# Editing a minibinder against an Idiomarinaceae DUF3828 protein

A phenylalanine on a short helical stretch, flanked by proline, serine and threonines, marks the binding site studied here on a DUF3828 domain-containing protein from Idiomarinaceae. The binder is a 65-residue miniprotein. All structures are predicted, and every outcome is computed from them rather than measured.

Target sequence: MGHKTSQENQSKMHAALSFYYAIYREGDINKAKSFTTDRLAKLLTHYGSASAIQRYVLNRYFDSVEIEIDPTSFTQYLNRENEQRVTLVFQGTYNGEQVKDRRDIVLVREKEGWLVDQILDPRYRP

Starting binder: VTLSEILAAPGPRRVRDYDGNVRPVKGTARRSPRDPRLSIYDIWVQDPDGRWKRHRFSAPAPPRR

Computed backbone of the complex, before any changes:
Amino acid sequence: MGHKTSQENQSKMHAALSFYYAIYREGDINKAKSFTTDRLAKLLTHYGSASAIQRYVLNRYFDSVEIEIDPTSFTQYLNRENEQRVTLVFQGTYNGEQVKDRRDIVLVREKEGWLVDQILDPRYRP
Amino acid sequence: VTLSEILAAPGPRRVRDYDGNVRPVKGTARRSPRDPRLSIYDIWVQDPDGRWKRHRFSAPAPPRR
């Protein structure tokens, strides 16, 4: 019995969404790491769990969340062929309250595809 | 502004890029013929010289049209 995934031709936007859904919906740090560079994977491994990542790296919790790509993500100049900044908009709930957030990440192209390399701190937005 | 707002708009929306410049953006989405759980998005952004550039990607399909 073979199982096949529908992960063919994984796009950078698919990788960005899948990374965060692995953390926030699935609680699966190993799946999250599969969408990251080795550098970011080592950081995630240091914290050890999805809940620790939410607390110490992301400083944001959700009981439920929907995530969308901000169209700003598509305005990056073409001179960055192997690097893509992506802005994600989070709309969800925590403890019965509505929670919104925005996060920037940087993906890099490697031979296996686009991988999340860096989670930017919201305080560093220009 | 979100992708959902871009896809719903009757014409291009003005989107602020990472350098603070305003760029017209428009787009469409359709169901993937290969995987019905995915949509294929075409997002067009107008460069400062007036040319339109397409960004195509597939992603899980939260919007239904």
């Amino acid at each position: 019995m073979g199982h096949k995934t529908s992960q063919e031709n994984q796009s950078k936007m698919h990788a960005a969404l899948s990374f965060y859904y692995a953390i926030y919906r699935e609680g699966d740090i190993n799946k999250a790491k599969s969408f990251t560079t080795d550098r970011l994977a080592k950081l995630l491994t240091h914290y050890g769990s999805a809940s620790a990542i939410q607390r110490y790296v992301l400083n944001r919790y959700f009981d439920s969340v929907e995530i969308e790509i901000d169209p700003t993500s598509f305005t990056q100049y073409l001179n960055r062929e192997n690097e893509q900044r992506v802005t994600l908009v989070f709309q969800g709930t925590y403890n019965g309250e509505q929670v919104k957030d925005r996060r920037d990440i940087v993906l890099v192209r490697e031979k296996e595809g686009w991988l999340v390399d860096q989670i930017l701190d919201p305080r560093y937005r220009p | 502004v979100t992708l959902s707002e871009i896809l719903a708009a009757p014409g291009p929306r003005r989107v602020r890029d990472y350098d603070g410049n305003v760029r017209p953006v428009k787009g469409t989405a359709r169901r993937s013929p290969r995987d019905p759980r995915l949509s294929i998005y075409d997002i067009w952004v107008q460069d400062p010289d007036g040319r339109w550039k397409r960004h195509r990607f597939s992603a899980p399909a939260p919007p239904r049209r």

Each mutant is made from and compared with the baseline, the best design up to that point.

## The binder's fourth strand and the loop after its first

The first edit is F57Y. Binder F57, on the fourth strand, rests against target M13 and F74. By the model, the mutant is far less likely to bind, and it has no reliable placement on the target. The added hydroxyl may be poorly tolerated between these nonpolar side chains.

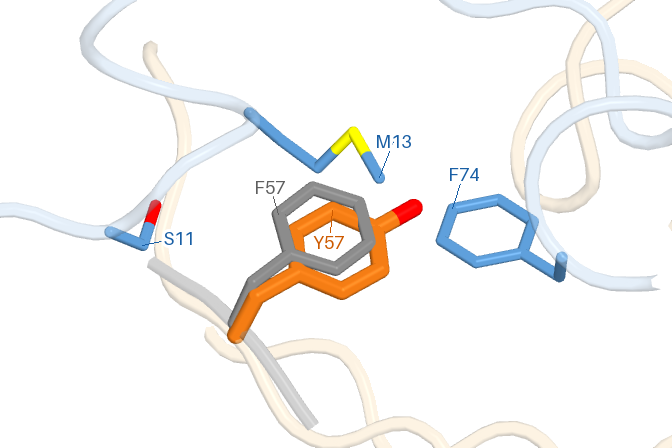
F57Y laid onto the baseline pose near S11, M13 and F74, with the old side chain gray, the new one orange and target residues blue. Only one of the repeated predictions is pictured each time, with dashes for its possible hydrogen bonds; only those that persist from model to model count as bonds in the text.

Next, F57Y is paired with D17Y, which replaces a first-strand aspartate touching target T75. Predicted binding is again far less likely, with no settled pose. Because F57Y does this alone, the mutant says little about D17Y.

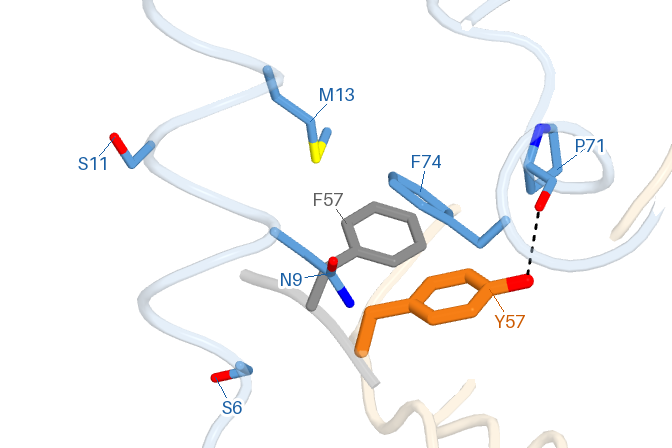
F57Y with target S6, N9, S11, M13, P71 and F74.

Y18E alters a binder loop tyrosine that lies against target T72, S73 and R85 and hydrogen-bonds to T87, including its backbone. The model finds this mutant much less likely to bind and cannot place it confidently. Glutamate could in principle pair with R85, but apparently cannot replace the ring's broad surface and hydrogen bonding.

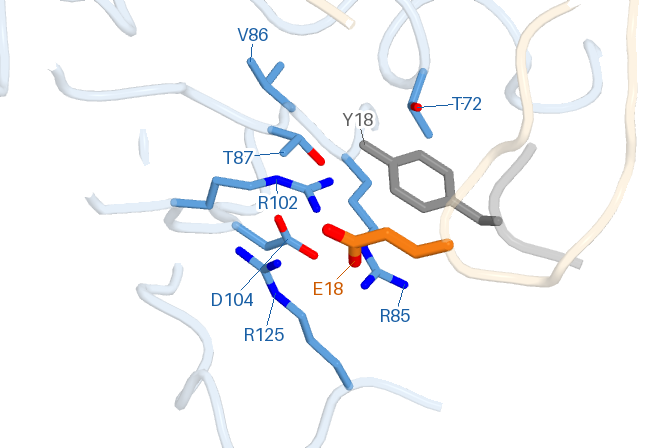
Y18E laid onto the baseline pose near target T72, R85, V86, T87, R102, D104 and R125.

## The binder's third strand and target F74

V45I and S58K come together. Binder V45 contacts target F74 and T75, while S58 makes a backbone hydrogen bond to target S11. The pair is less likely to bind, by the model. I45 retains only T75, and K58 just grazes S6 and Q10. New contacts form elsewhere, including binder T2 with target E68 and V89, but binder I43 loses F74, V15 loses P71, and R23 loses its hydrogen bond to T75. Weaker packing around F74 may be the cost, though either edit could be responsible.

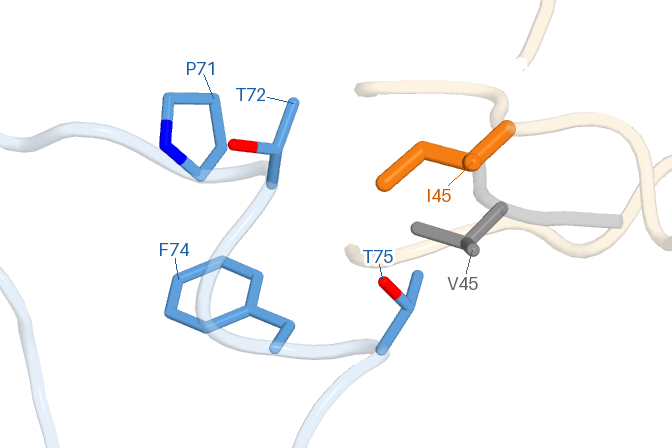
V45I with target P71, T72, F74 and T75.

I43L swaps another third-strand neighbor of target F74 for its isomer. The predicted chance of binding falls. The binder adopts a different pose, with L43 against target Y124, suggesting that side-chain shape matters here as well as hydrophobicity.

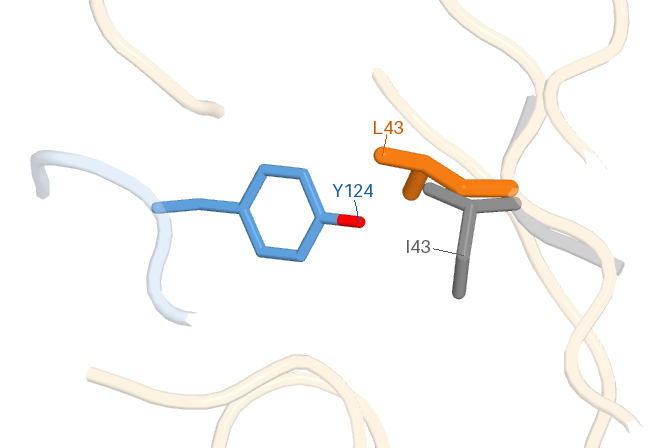
I43L near target Y124, with the old binder laid onto the new pose.

The next mutant combines V1I and V45A. Binder V1 only brushes target D70 and P71, whereas V45 lies against F74 and T75. This mutant is more likely to bind, by the model, and becomes the baseline, carrying both edits forward. I1 still brushes P71, and A45 keeps the F74 contact. Binder V15 picks up T75, while R23 loses its hydrogen bond to that residue's backbone. A smaller side chain at 45 may let the sheet settle closer, but neither edit is tested alone.

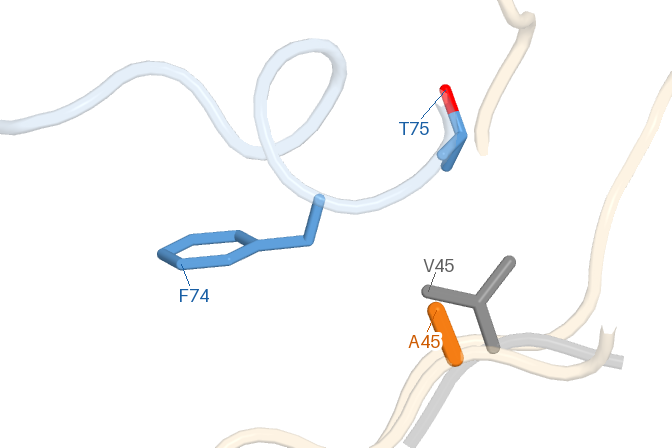
V45A with target F74 and T75.

## Around target P71 and F74

V15L lengthens a first-strand valine that now contacts target P71 and T75. Binding becomes far less likely in the prediction. L15 touches P71 and T72, and binder R23 regains its hydrogen bond to T75. However, binder R16 loses its backbone hydrogen bond to T72, Y18 loses its bond to the T87 backbone, and D47 leaves Y77. The extra bulk probably displaces the strand and adjoining loop.

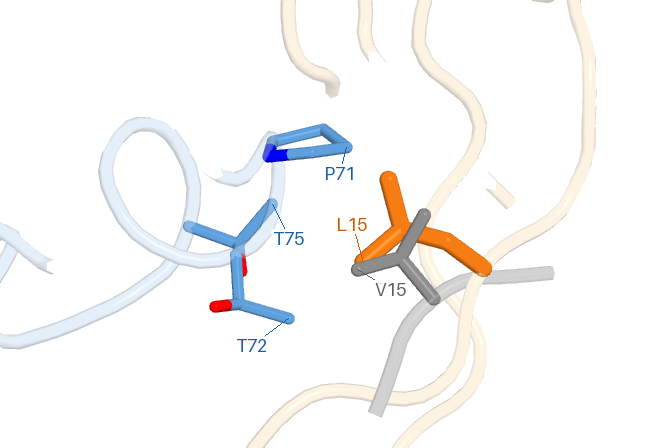
V15L with target P71, T72 and T75.

L3W puts a large ring on the binder's first helix, where leucine lightly touches target E68, I69, P71 and F74. The model rates the mutant much less likely to bind and finds no dependable pose. Light contact evidently need not mean room for tryptophan.

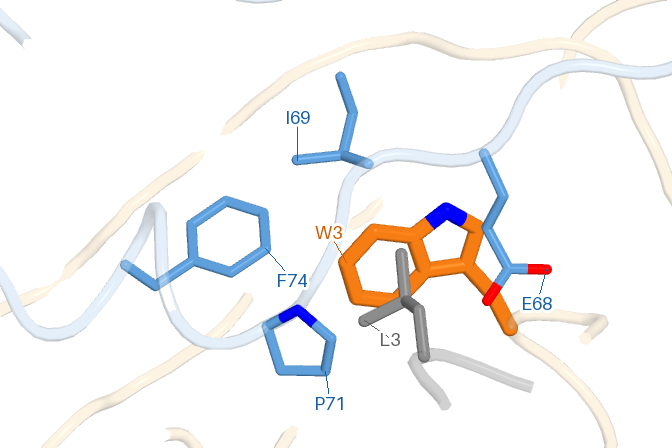
L3W laid onto the baseline pose near target E68, I69, P71 and F74.

H55R and F57H both change the fourth strand. Binder H55 lies against target F74 and hydrogen-bonds to its backbone, and F57 contacts M13 and F74. Together the edits make predicted binding far less likely, leaving the placement uncertain. Their effects cannot be separated, although added polarity at 57 echoes F57Y.

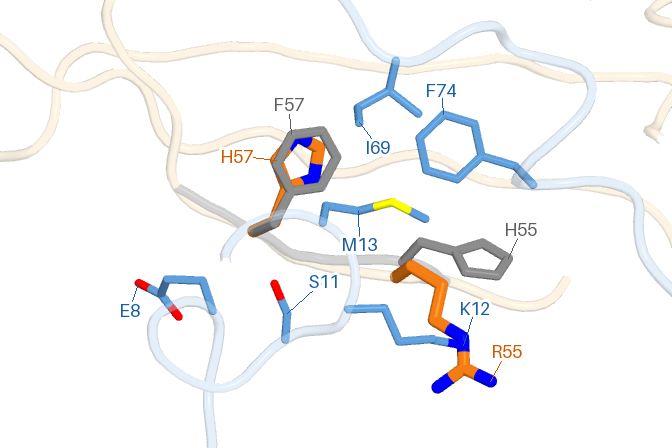
F57H and H55R laid onto the baseline pose near target E8, S11, K12, M13, I69 and F74.

## From target Y77 back to F74

D47E and D49M concern the end of the third strand and the following loop. Binder D47 contacts target Y77, which D49 only skims. By the model, the mutant is about as likely to bind as the baseline, and the edits are not kept. Neither new residue holds a consistent target contact, and binder Y18 loses contact with Q76. These contacts seem to contribute little.

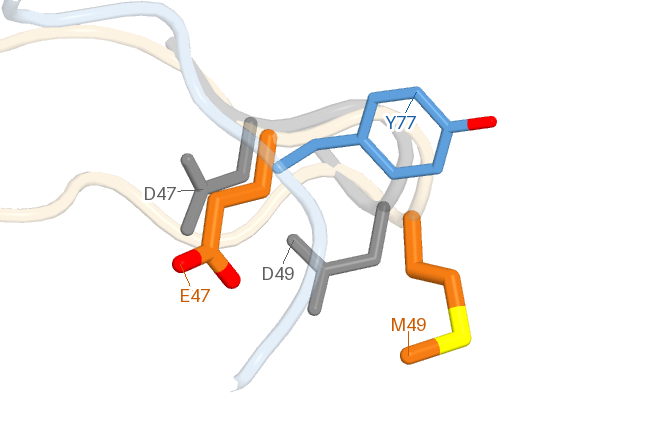
D47E and D49M with target Y77.

V25W and I43F introduce aromatic rings where binder V25, on the second strand, grazes target T75 and I43 meets F74. This mutant is far less likely to bind, by the model, and has no trustworthy pose. Either ring could crowd the interface or disturb the binder's fold.

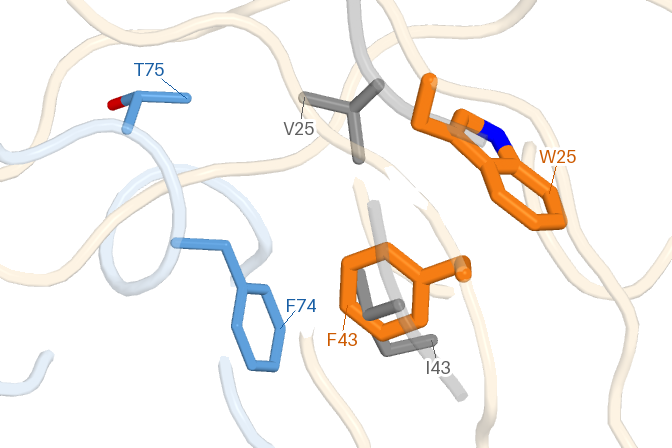
I43F and V25W laid onto the baseline pose near target F74 and T75.

I43F is then combined with I1F, replacing both the isoleucine against target F74 and the one skimming P71. The predicted likelihood of binding again drops sharply, and the pose is unresolved. The shared I43F is the natural suspect, although it is never isolated.

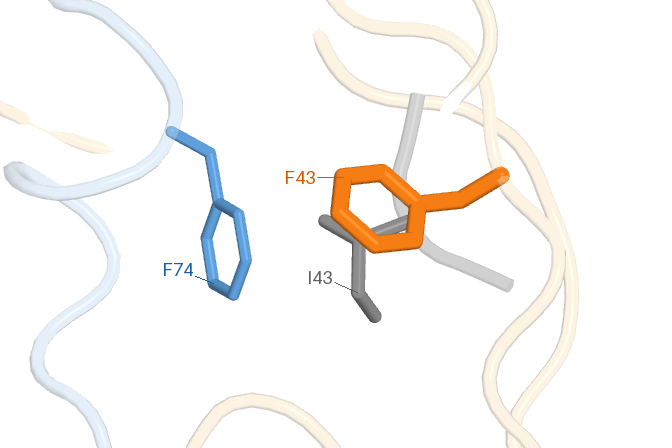
I43F laid onto the baseline pose near target F74.

I43N puts a polar amide in place of the same isoleucine beside target F74. The mutant is much less likely to bind, by the model, and lacks a well-defined position. Asparagine would offer the ring little nonpolar surface, and, as with leucine, isoleucine's shape is lost.

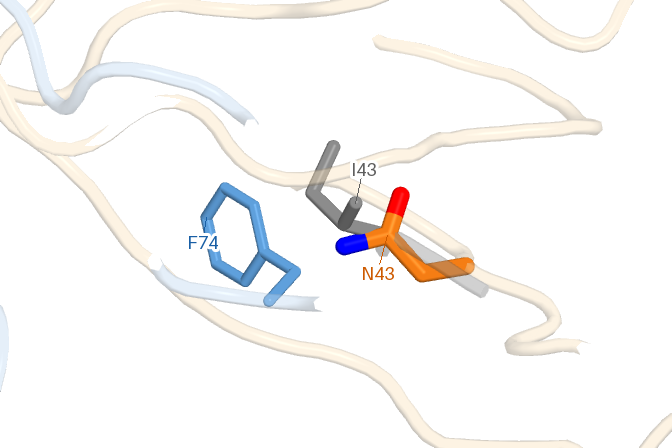
I43N laid onto the baseline pose near target F74.

R23E reverses the charge of a second-strand residue touching target T75, while P48A removes a binder loop proline touching Y77. The model makes binding far less likely and gives no clear pose. A shorter side chain at 23 or a looser loop could matter, but the contacts do not identify the cause.

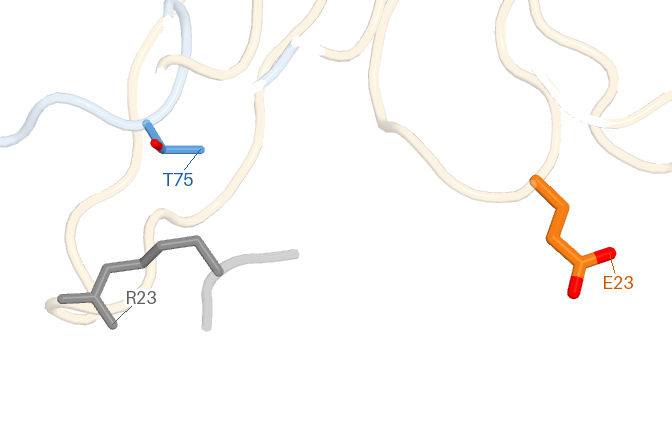
R23E laid onto the baseline pose near target T75.

## The binder's first helix and its strands

S4L and S58Y replace serines. Binder S4, in the first helix, hydrogen-bonds to target E68 through backbone and side chain, while S58 has no persistent partner in this baseline. Predicted binding is much less likely, and the binder cannot be placed with confidence. Leucine lacks the hydroxyl that suits E68, though the bulk of Y58 may also contribute.

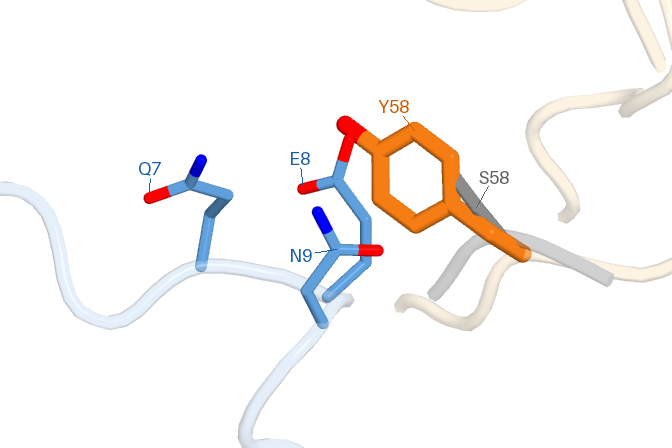
S58Y laid onto the baseline pose near target Q7, E8 and N9.

V15I adds a methylene to the binder valine against target P71 and T75. By the model, binding is far less likely, and no stable pose emerges. Isoleucine preserves valine's branching next to the backbone, so this result and V15L together point to a size limit.

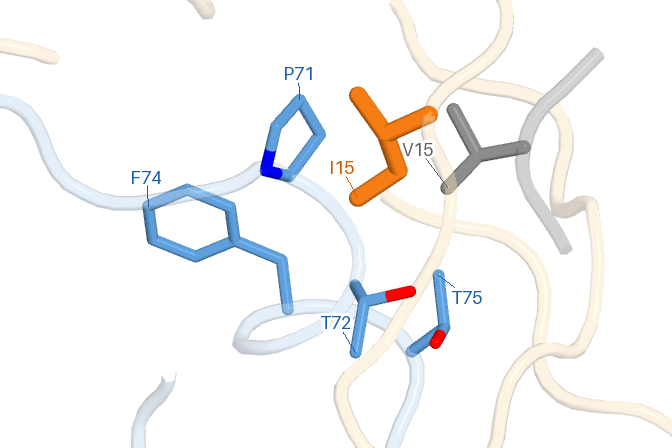
V15I laid onto the baseline pose near target P71, T72, F74 and T75.

D17Y returns with I43M, changing binder residues that touch target T75 and F74, respectively. The combination is much less likely to bind in the prediction, with no convincing pose. The result fits a need for isoleucine's shape at 43, but D17Y may share the blame.

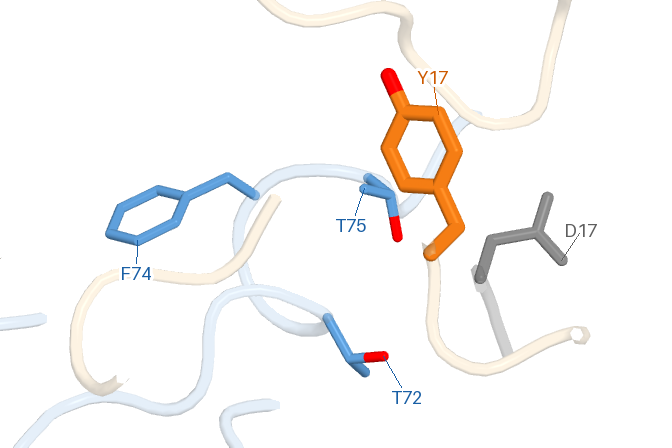
D17Y laid onto the baseline pose near target T72, F74 and T75.

S58T adds a methyl group to the fourth-strand serine, which lacks a lasting target contact. The mutant is more likely to bind, by the model, and becomes the baseline. T58 makes a backbone hydrogen bond to target Q10. Binder F57 also gains contact with Q10, and H55 now touches and hydrogen-bonds to N9. Threonine favors extended strands and may steady this one against the target's N-terminal region.

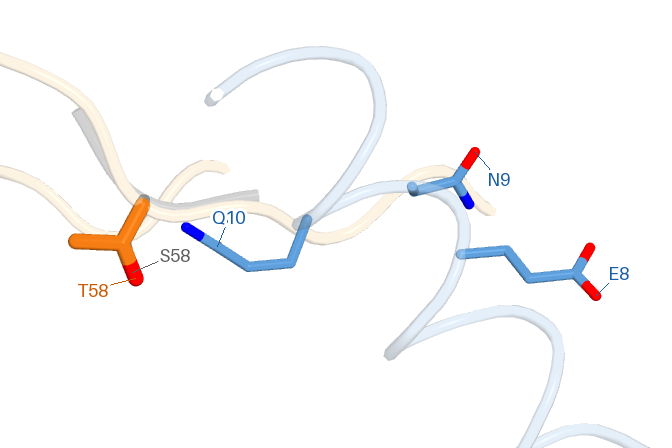
S58T with target E8, N9 and Q10.

## The resulting design

The best design carries V1I, V45A and S58T. By the model, it is far more likely to bind than the starting binder, and its interface is predicted with confidence.

Final binder: ITLSEILAAPGPRRVRDYDGNVRPVKGTARRSPRDPRLSIYDIWAQDPDGRWKRHRFTAPAPPRR

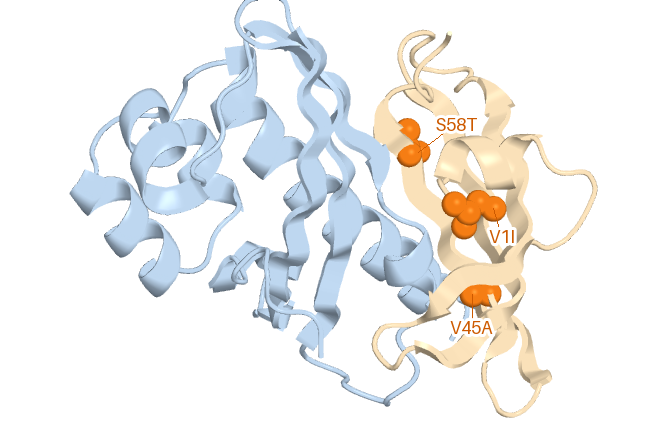
The whole final complex, with the target pale blue, the binder pale orange and side chains that differ from the start as orange spheres.

## What this target wants from a binder

The predictions favor a closely fitted, mostly nonpolar pocket around target F74, formed by binder L3, I43, A45, H55 and F57. They prefer isoleucine at 43, phenylalanine at 57 and valine at 15, against target P71 and T75. Alanine suits 45, although its benefit is seen only alongside V1I.

Around this core, the favored design uses tyrosine at 18 against target T72, S73, R85 and T87, and threonine at 58 to bring the fourth strand to N9 and Q10. It also retains hydrogen bonds from binder S4 to target E68, R16 to T72, R23 to T75 and H55 to F74, though none is tested alone. Binder positions 47 and 49, near target Y77, appear more tolerant.

The predictions argue against extra bulk at binder positions 3 and 15, polar rings at 57, glutamate at 18, and reshaping 43. Near F74 and P71, even a conservative substitution can make predicted binding less likely.